# Mutating a nanobody against TonB

The target, the energy transducer TonB from Bacteroidota: MKKIISIFTLIILCSISYGQDQKEEFTIVENMPIFKGCEKKKTQSKRDQCTNVELYKFIVKNVRYPKDLFGQGLSGTTYVTFRVDTTGKVIDERIEGKFPGESGYKFDEEALKVVRQIPTMTPGMTKGEPQAVQYTIPVRFSEK

The starting nanobody: EVQLVESGGGLVQAGGSLRLSCVASGITVRDGVLAWYRQPPGNERDWVATIMLSMTQYADSVKGRFTVSRDNAKNTLYLQMNSLEPEDTATYYCWDLFDEIWGQGTLVTVSS

Backbone model:
Amino acid sequence: MKKIISIFTLIILCSISYGQDQKEEFTIVENMPIFKGCEKKKTQSKRDQCTNVELYKFIVKNVRYPKDLFGQGLSGTTYVTFRVDTTGKVIDERIEGKFPGESGYKFDEEALKVVRQIPTMTPGMTKGEPQAVQYTIPVRFSEK
Amino acid sequence: EVQLVESGGGLVQAGGSLRLSCVASGITVRDGVLAWYRQPPGNERDWVATIMLSMTQYADSVKGRFTVSRDNAKNTLYLQMNSLEPEDTATYYCWDLFDEIWGQGTLVTVSS
């Protein structure tokens, strides 16, 4: 009873979450991808935390504010979806949530550029086998 | 300037509950990647929980007992801590990932 209900619920949630791609990502990943430099942390939880921190630090450090829009006080967030494939490479980056406004597409382009620069990661693993993992992350723009 | 101010710490008996608050200024918590860390006496800061959009992540030691959440209208991050154990004794810090800004911390002491 519980197992059937849990499986049914998980399938439904994953299907809703992935839309057209629901078949690709419906496996439980035992070990999430690891960002370069986080491999030496002693526990999975610490490797995951290190990865979250270092991934977002990379984005913040490397994202470029569109030069031709600087000085207008525009700020906001582009949401980018991408996959870490079975070799650890970032692929299939796409805009999940657009930066608002008429000029938003310029921020969206910069968000895709920085995601493409993410270095190769240790791939996700399930039962010792590499597993592709999908991410959706915010890419924040502000005039600092 | 980004500022984070924690509150809600105190002395509580094992098995009890506390809710910590982190009031943010200079950023909008809705769009932020925010986290709770804690520093037990004499130890390094350990990650506790992260919130980004509606996604949350928890350290294994607190999963199922702690819940991170936010109130966008008050620009405030919360940490609901239940079933507290003496090992949860620490100074708790709010952290803004994008700006790399820490709050000043709030002390939680869990007595046995």

The site combined the target's helical stretch from S45 to V60 with strand residues T77, Y79, Q134 and T136 to R140. Numbering runs sequentially along each chain, not by an antibody scheme. All structures and binding effects here, however plausible, were computed rather than measured.

Each step was compared with the reference, the best design so far. The first reference was the starting nanobody, which could not be placed reliably on the target.

## CDR3 and CDR2

Step 1 was L97F in the binder's CDR3, where the leucine had no assignable contacts. The prediction flagged a possible no-op for affinity. The larger, aromatic side chain left the placement uncertain and was not kept.

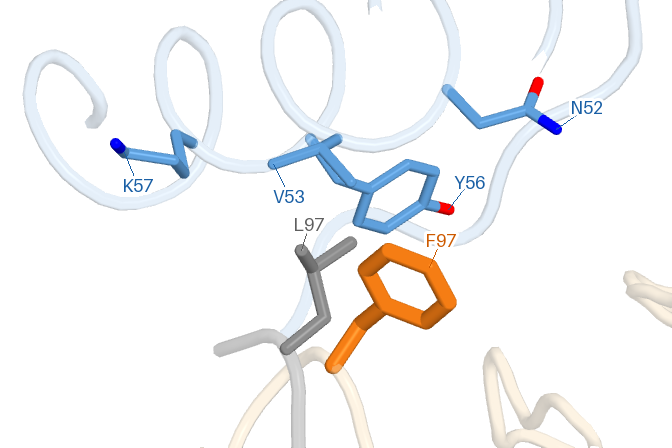
L97F near target N52, V53, Y56 and K57, with the old side chain gray, the new one orange and target residues blue. Here and below, any dashes link polar atoms that lie close in one sampled model; only those that persist from model to model count as bonds in the text.

Step 2, D99V, replaced a CDR3 aspartate with no known partner. If it were made, binding would probably be about the same. Trading charge for a branched hydrocarbon did not settle the complex, and the reference stood.

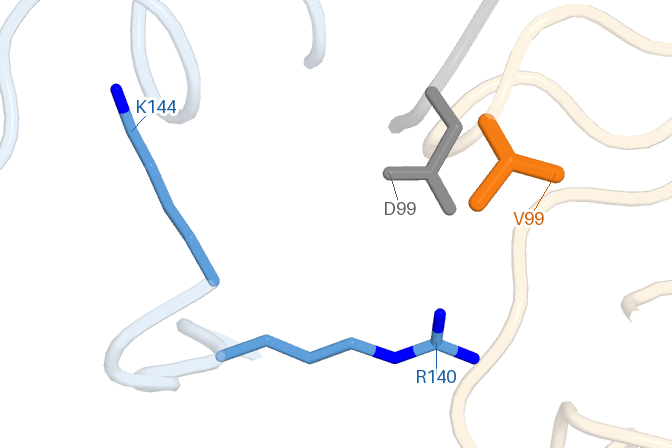
D99V near target R140 and K144.

Step 3 tried D99A at the same aspartate. In the model, it left the binder no better or worse at binding and was set aside. Without a dependable structure, neither substitution revealed what this position needed.

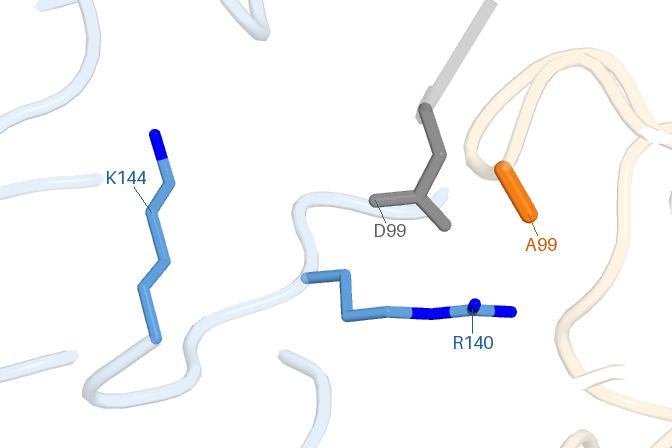
D99A near target R140 and K144.

Step 4, M52V/D96L/F98D, changed CDR2 and CDR3 together, again at residues without known contacts. By the model's reckoning, the variant was a weaker binder than the reference. Its placement stayed unresolved, so no interaction or single mutation could be blamed.

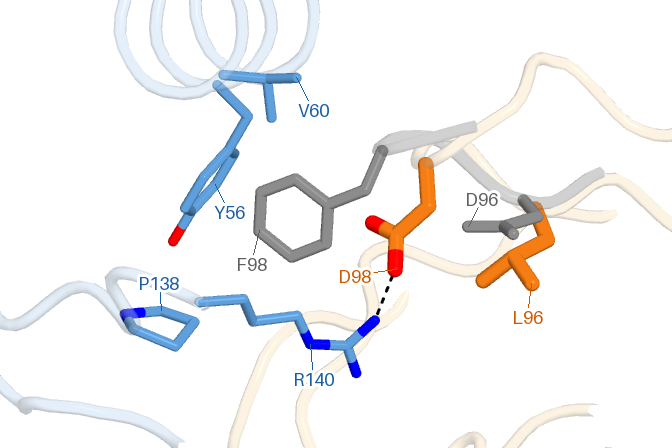
F98D and D96L near target Y56, V60, P138 and R140.

Step 5 changed the CDR2 methionine alone, with M52I. The prediction pointed to a large affinity gain, and this became the reference. The binder now had a credible placement, with I52 against target N52. Isoleucine branches next to the backbone and is less flexible than methionine, which may have helped define the binding surface.

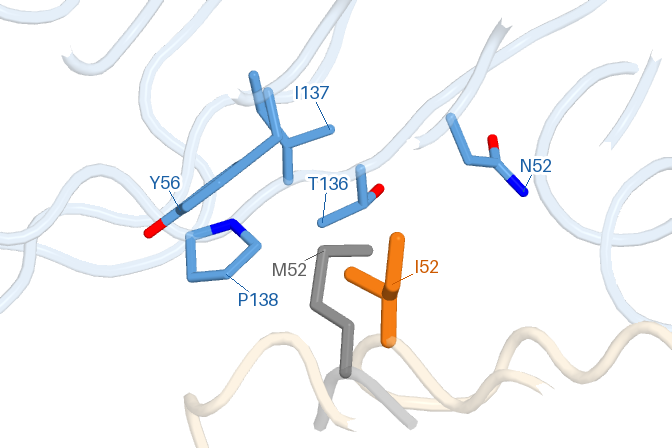
M52I near target N52, Y56, T136, I137 and P138.

Step 6, F98W, enlarged a CDR3 ring that lay against target Y56, V60 and R140. If it were made, binding would probably improve, so it was carried forward. W98 kept those partners and also reached I59 and V139. The broader indole likely covered more of the hydrophobic surface between helix and strand.

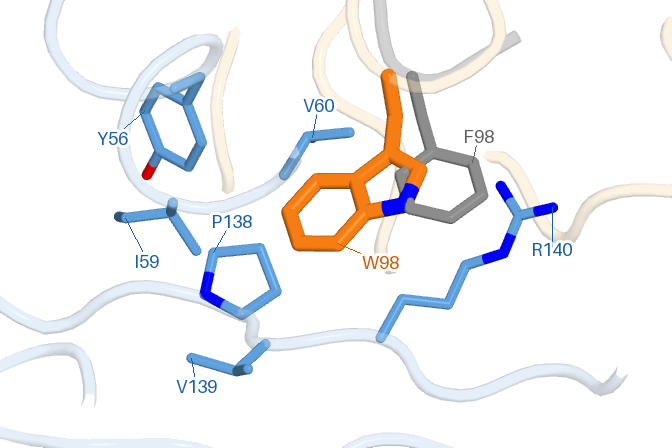
F98W near target Y56, I59, V60, P138, V139 and R140.

## CDR1 and the strand face

Step 7 was D31N in CDR1, where the aspartate both hydrogen-bonded to and rested against target T77 and Y79. In the model, it left the binder worse at binding and was dropped. N31 kept the hydrogen bonds but no longer packed against T77, while binder V33 and W47 picked up target P138 and D48. A charged carboxylate may have accepted hydrogen bonds from those hydroxyls more strongly than a neutral amide.

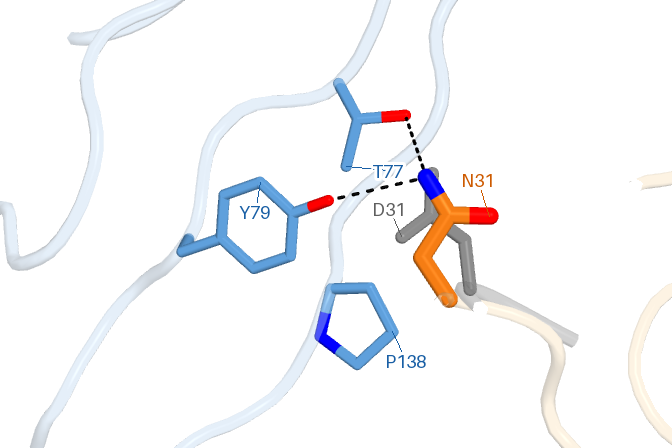
D31N near target T77, Y79 and P138.

## CDR2, CDR3 and the helix face

Step 8 was M55Q/Q57S/E100F. In CDR2, M55 grazed target N52, while Q57 leaned on D48 and hydrogen-bonded to N52; E100 in CDR3 had no lasting partner. By the model's reckoning, the variant was a stronger binder, and it became the reference.

Q55 and S57 only brushed target Q134 and N52, respectively, but F100 lay against K57, whose long aliphatic stem can support a ring. Binder W47 and T50 gained hydrogen bonds to target Q49, and binder D96 formed a salt bridge with R140. The interface may have settled more closely as a whole, though no mutation could be credited alone.

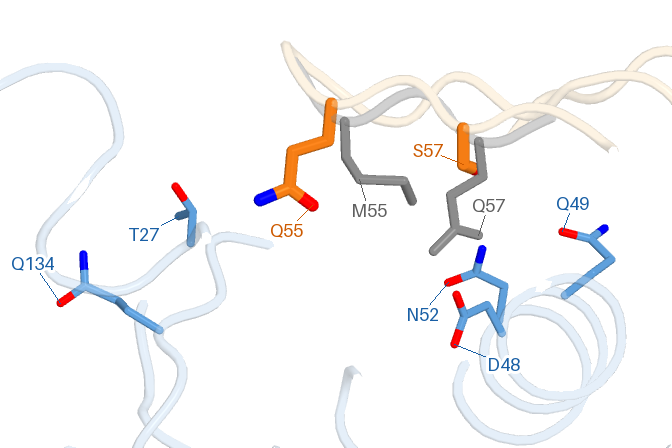
Q57S and M55Q near target T27, D48, Q49, N52 and Q134.

Step 9, I52L, moved a branch point in the CDR2 side chain that by now sat against target Y56 and P138. The prediction flagged a large affinity loss, so I52 stayed. L52 kept Y56 but exchanged P138 for I137, and binder D31 lost its hydrogen bond to Y79. As with methionine, hydrophobicity alone seemed insufficient: isoleucine's shape probably helped align the binder with the strands.

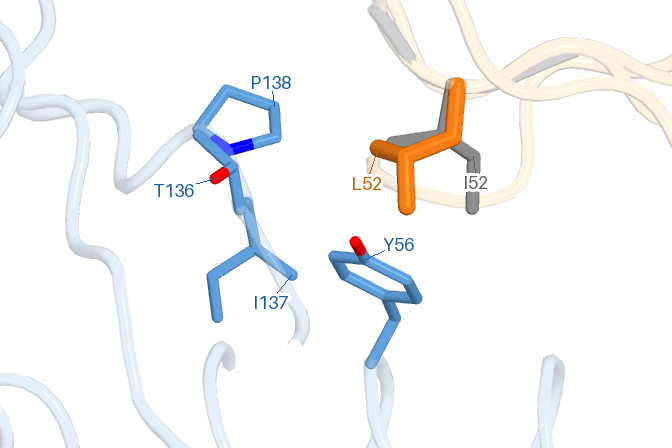
I52L near target Y56, T136, I137 and P138, with the old binder superimposed on the new pose.

Step 10, L97Y, replaced the CDR3 leucine that nestled against target N52, V53 and Y56. If it were made, binding would probably be severely compromised, and it was rejected. Y97 retained only V53. Although binder F100 reached V60, W47 and T50 lost their hydrogen bonds to Q49, and W95 came off V53. The bulky phenol may have pushed the binder away from the helix.

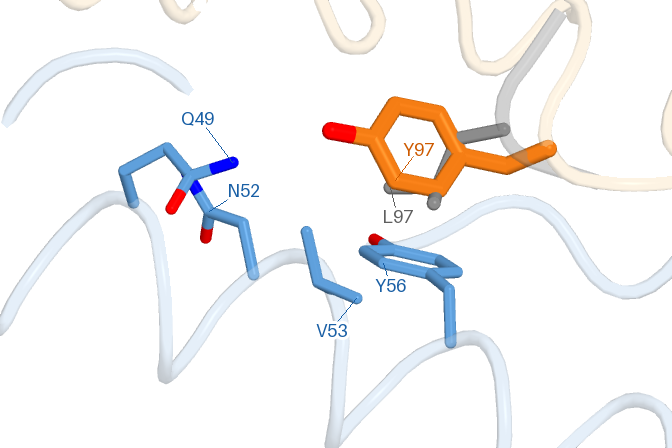
L97Y near target Q49, N52, V53 and Y56.

Step 11 tried L97I at that same leucine. In the model, binding appeared essentially unchanged, and the reference remained. I97 also retained only V53, so direct contacts did not explain its difference from tyrosine. Matching leucine's volume may have spared the surrounding interactions.

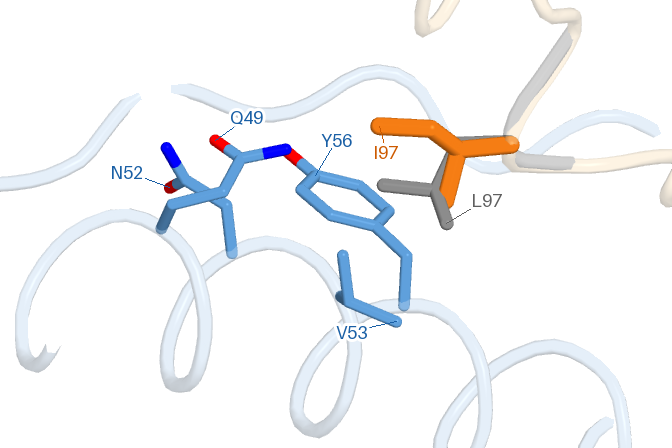
L97I near target Q49, N52, V53 and Y56.

## Around Y56 and R140

Step 12 was S57Y/W98F/D99N. Binder S57 had skimmed target N52, W98 had covered Y56, I59, V60, V139 and R140, and D99 had formed a salt bridge with R140. By the model's reckoning, the variant was a much weaker binder, and it was discarded. It could no longer be placed reliably. The smaller ring, lost charge and added bulk in CDR2 could each have contributed.

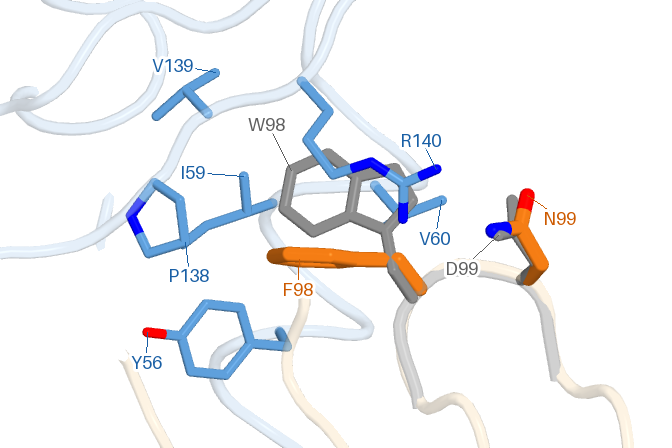
W98F and D99N near target Y56, I59, V60, P138, V139 and R140, with the variant superimposed on the earlier design's pose.

Step 13, D31I/Q55I/D96E, altered the binder's hydrogen-bonding partner for target T77 and Y79, its light contact with Q134, and a salt bridge to R140. The prediction signalled a large affinity loss, and the reference held.

I31 packed against Y79 without hydrogen bonds, I55 met target F8, and E96 only grazed R140 despite keeping its charge. Binder T50 lost its hydrogen bond to Q49, while I52 and L53 came off P138 and I137. Disrupting polar anchors probably shifted the binder, but the mutations' separate effects remained unknown.

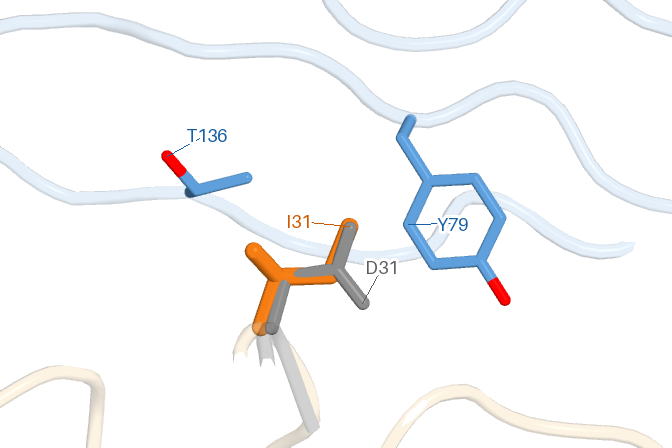
D31I near target Y79 and T136, with the old binder superimposed on the new pose.

Step 14 was V33A/W98F/D99N. In CDR1, V33 had rested on target Y56, while W98 bridged helix and strand and D99 paired with R140. If these mutations were made, binding would probably be greatly weakened, so they were not kept.

A33 still touched Y56. F98 contacted Y56, V60 and P138 but missed I59, V139 and R140, and N99 made no salt bridge. Binder I52 moved from P138 toward N52, and L97 lost V53. Sharing W98F/D99N with step 12 made that pair a likely cause, although it was never tested alone.

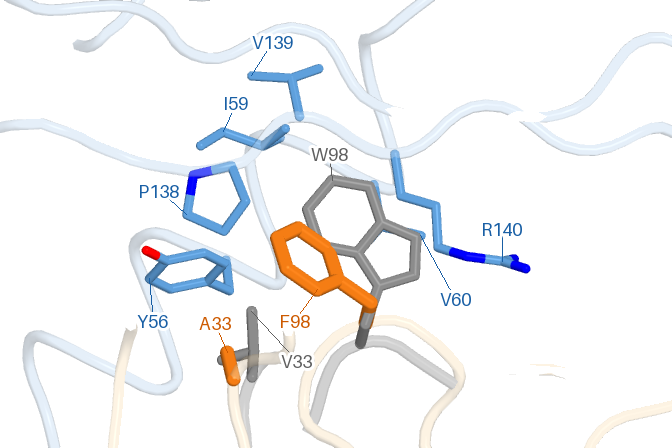
W98F and V33A near target Y56, I59, V60, P138, V139 and R140.

Step 15, L97V, shortened the leucine lying against target N52, V53 and Y56. In the model, it left the binder far worse at binding. V97 made only glancing contact with V53 and Y56, and framework residue D60 lost its hydrogen bond to target S45. Since isoleucine was tolerated, insufficient size was a likelier cause than branching.

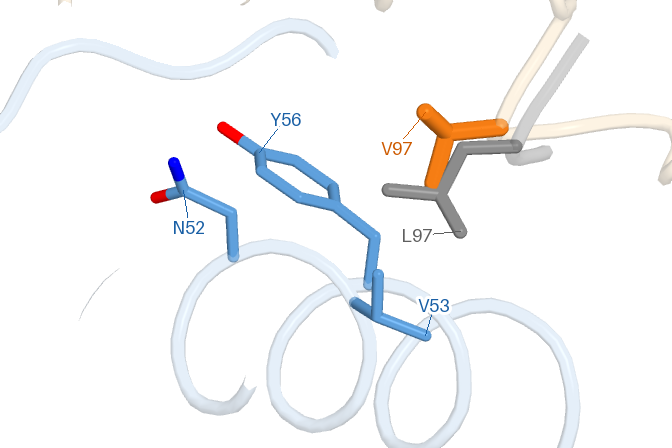
L97V near target N52, V53 and Y56.

## What this TonB surface favors

The best design came from step 8 and carried M52I/M55Q/Q57S/F98W/E100F. It had a confidently modelled interface and was predicted to bind far better than the start.

Its sequence: EVQLVESGGGLVQAGGSLRLSCVASGITVRDGVLAWYRQPPGNERDWVATIILSQTSYADSVKGRFTVSRDNAKNTLYLQMNSLEPEDTATYYCWDLWDFIWGQGTLVTVSS

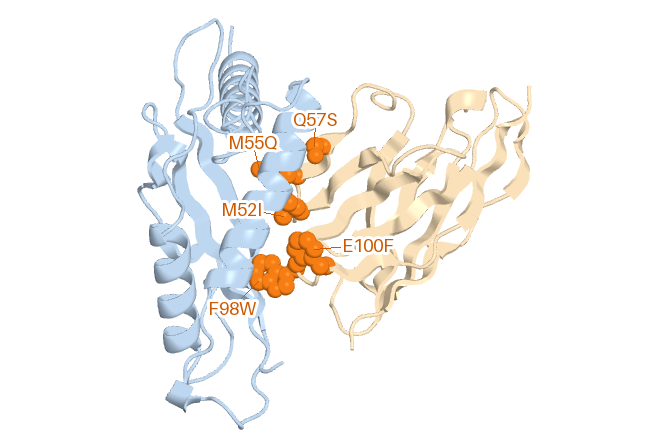
The final complex, with the target pale blue, the binder pale orange and side chains that differ from the start as orange spheres.

The predictions favored a closely fitted hydrophobic center: isoleucine at binder position 52 against target Y56 and P138, tryptophan at 98 spanning helix and strand, and leucine or isoleucine at 97 against V53. Binder V33, L53, W95 and F100 extended that packing, though their individual contributions were not isolated.

Around this center, the predictions favored polar partners. Binder D31 met target T77 and Y79, while Y37, W47 and T50 hydrogen-bonded to Q49, and D60 to S45. Aspartates at 96 and 99 paired with R140, although evidence for keeping them came only from combined mutations.

The computed results argued against methionine or leucine at 52, valine or tyrosine at 97, a smaller ring at 98, and neutralizing D31. On this surface, even conservative substitutions could carry a large predicted cost when they changed a side chain's shape or reach.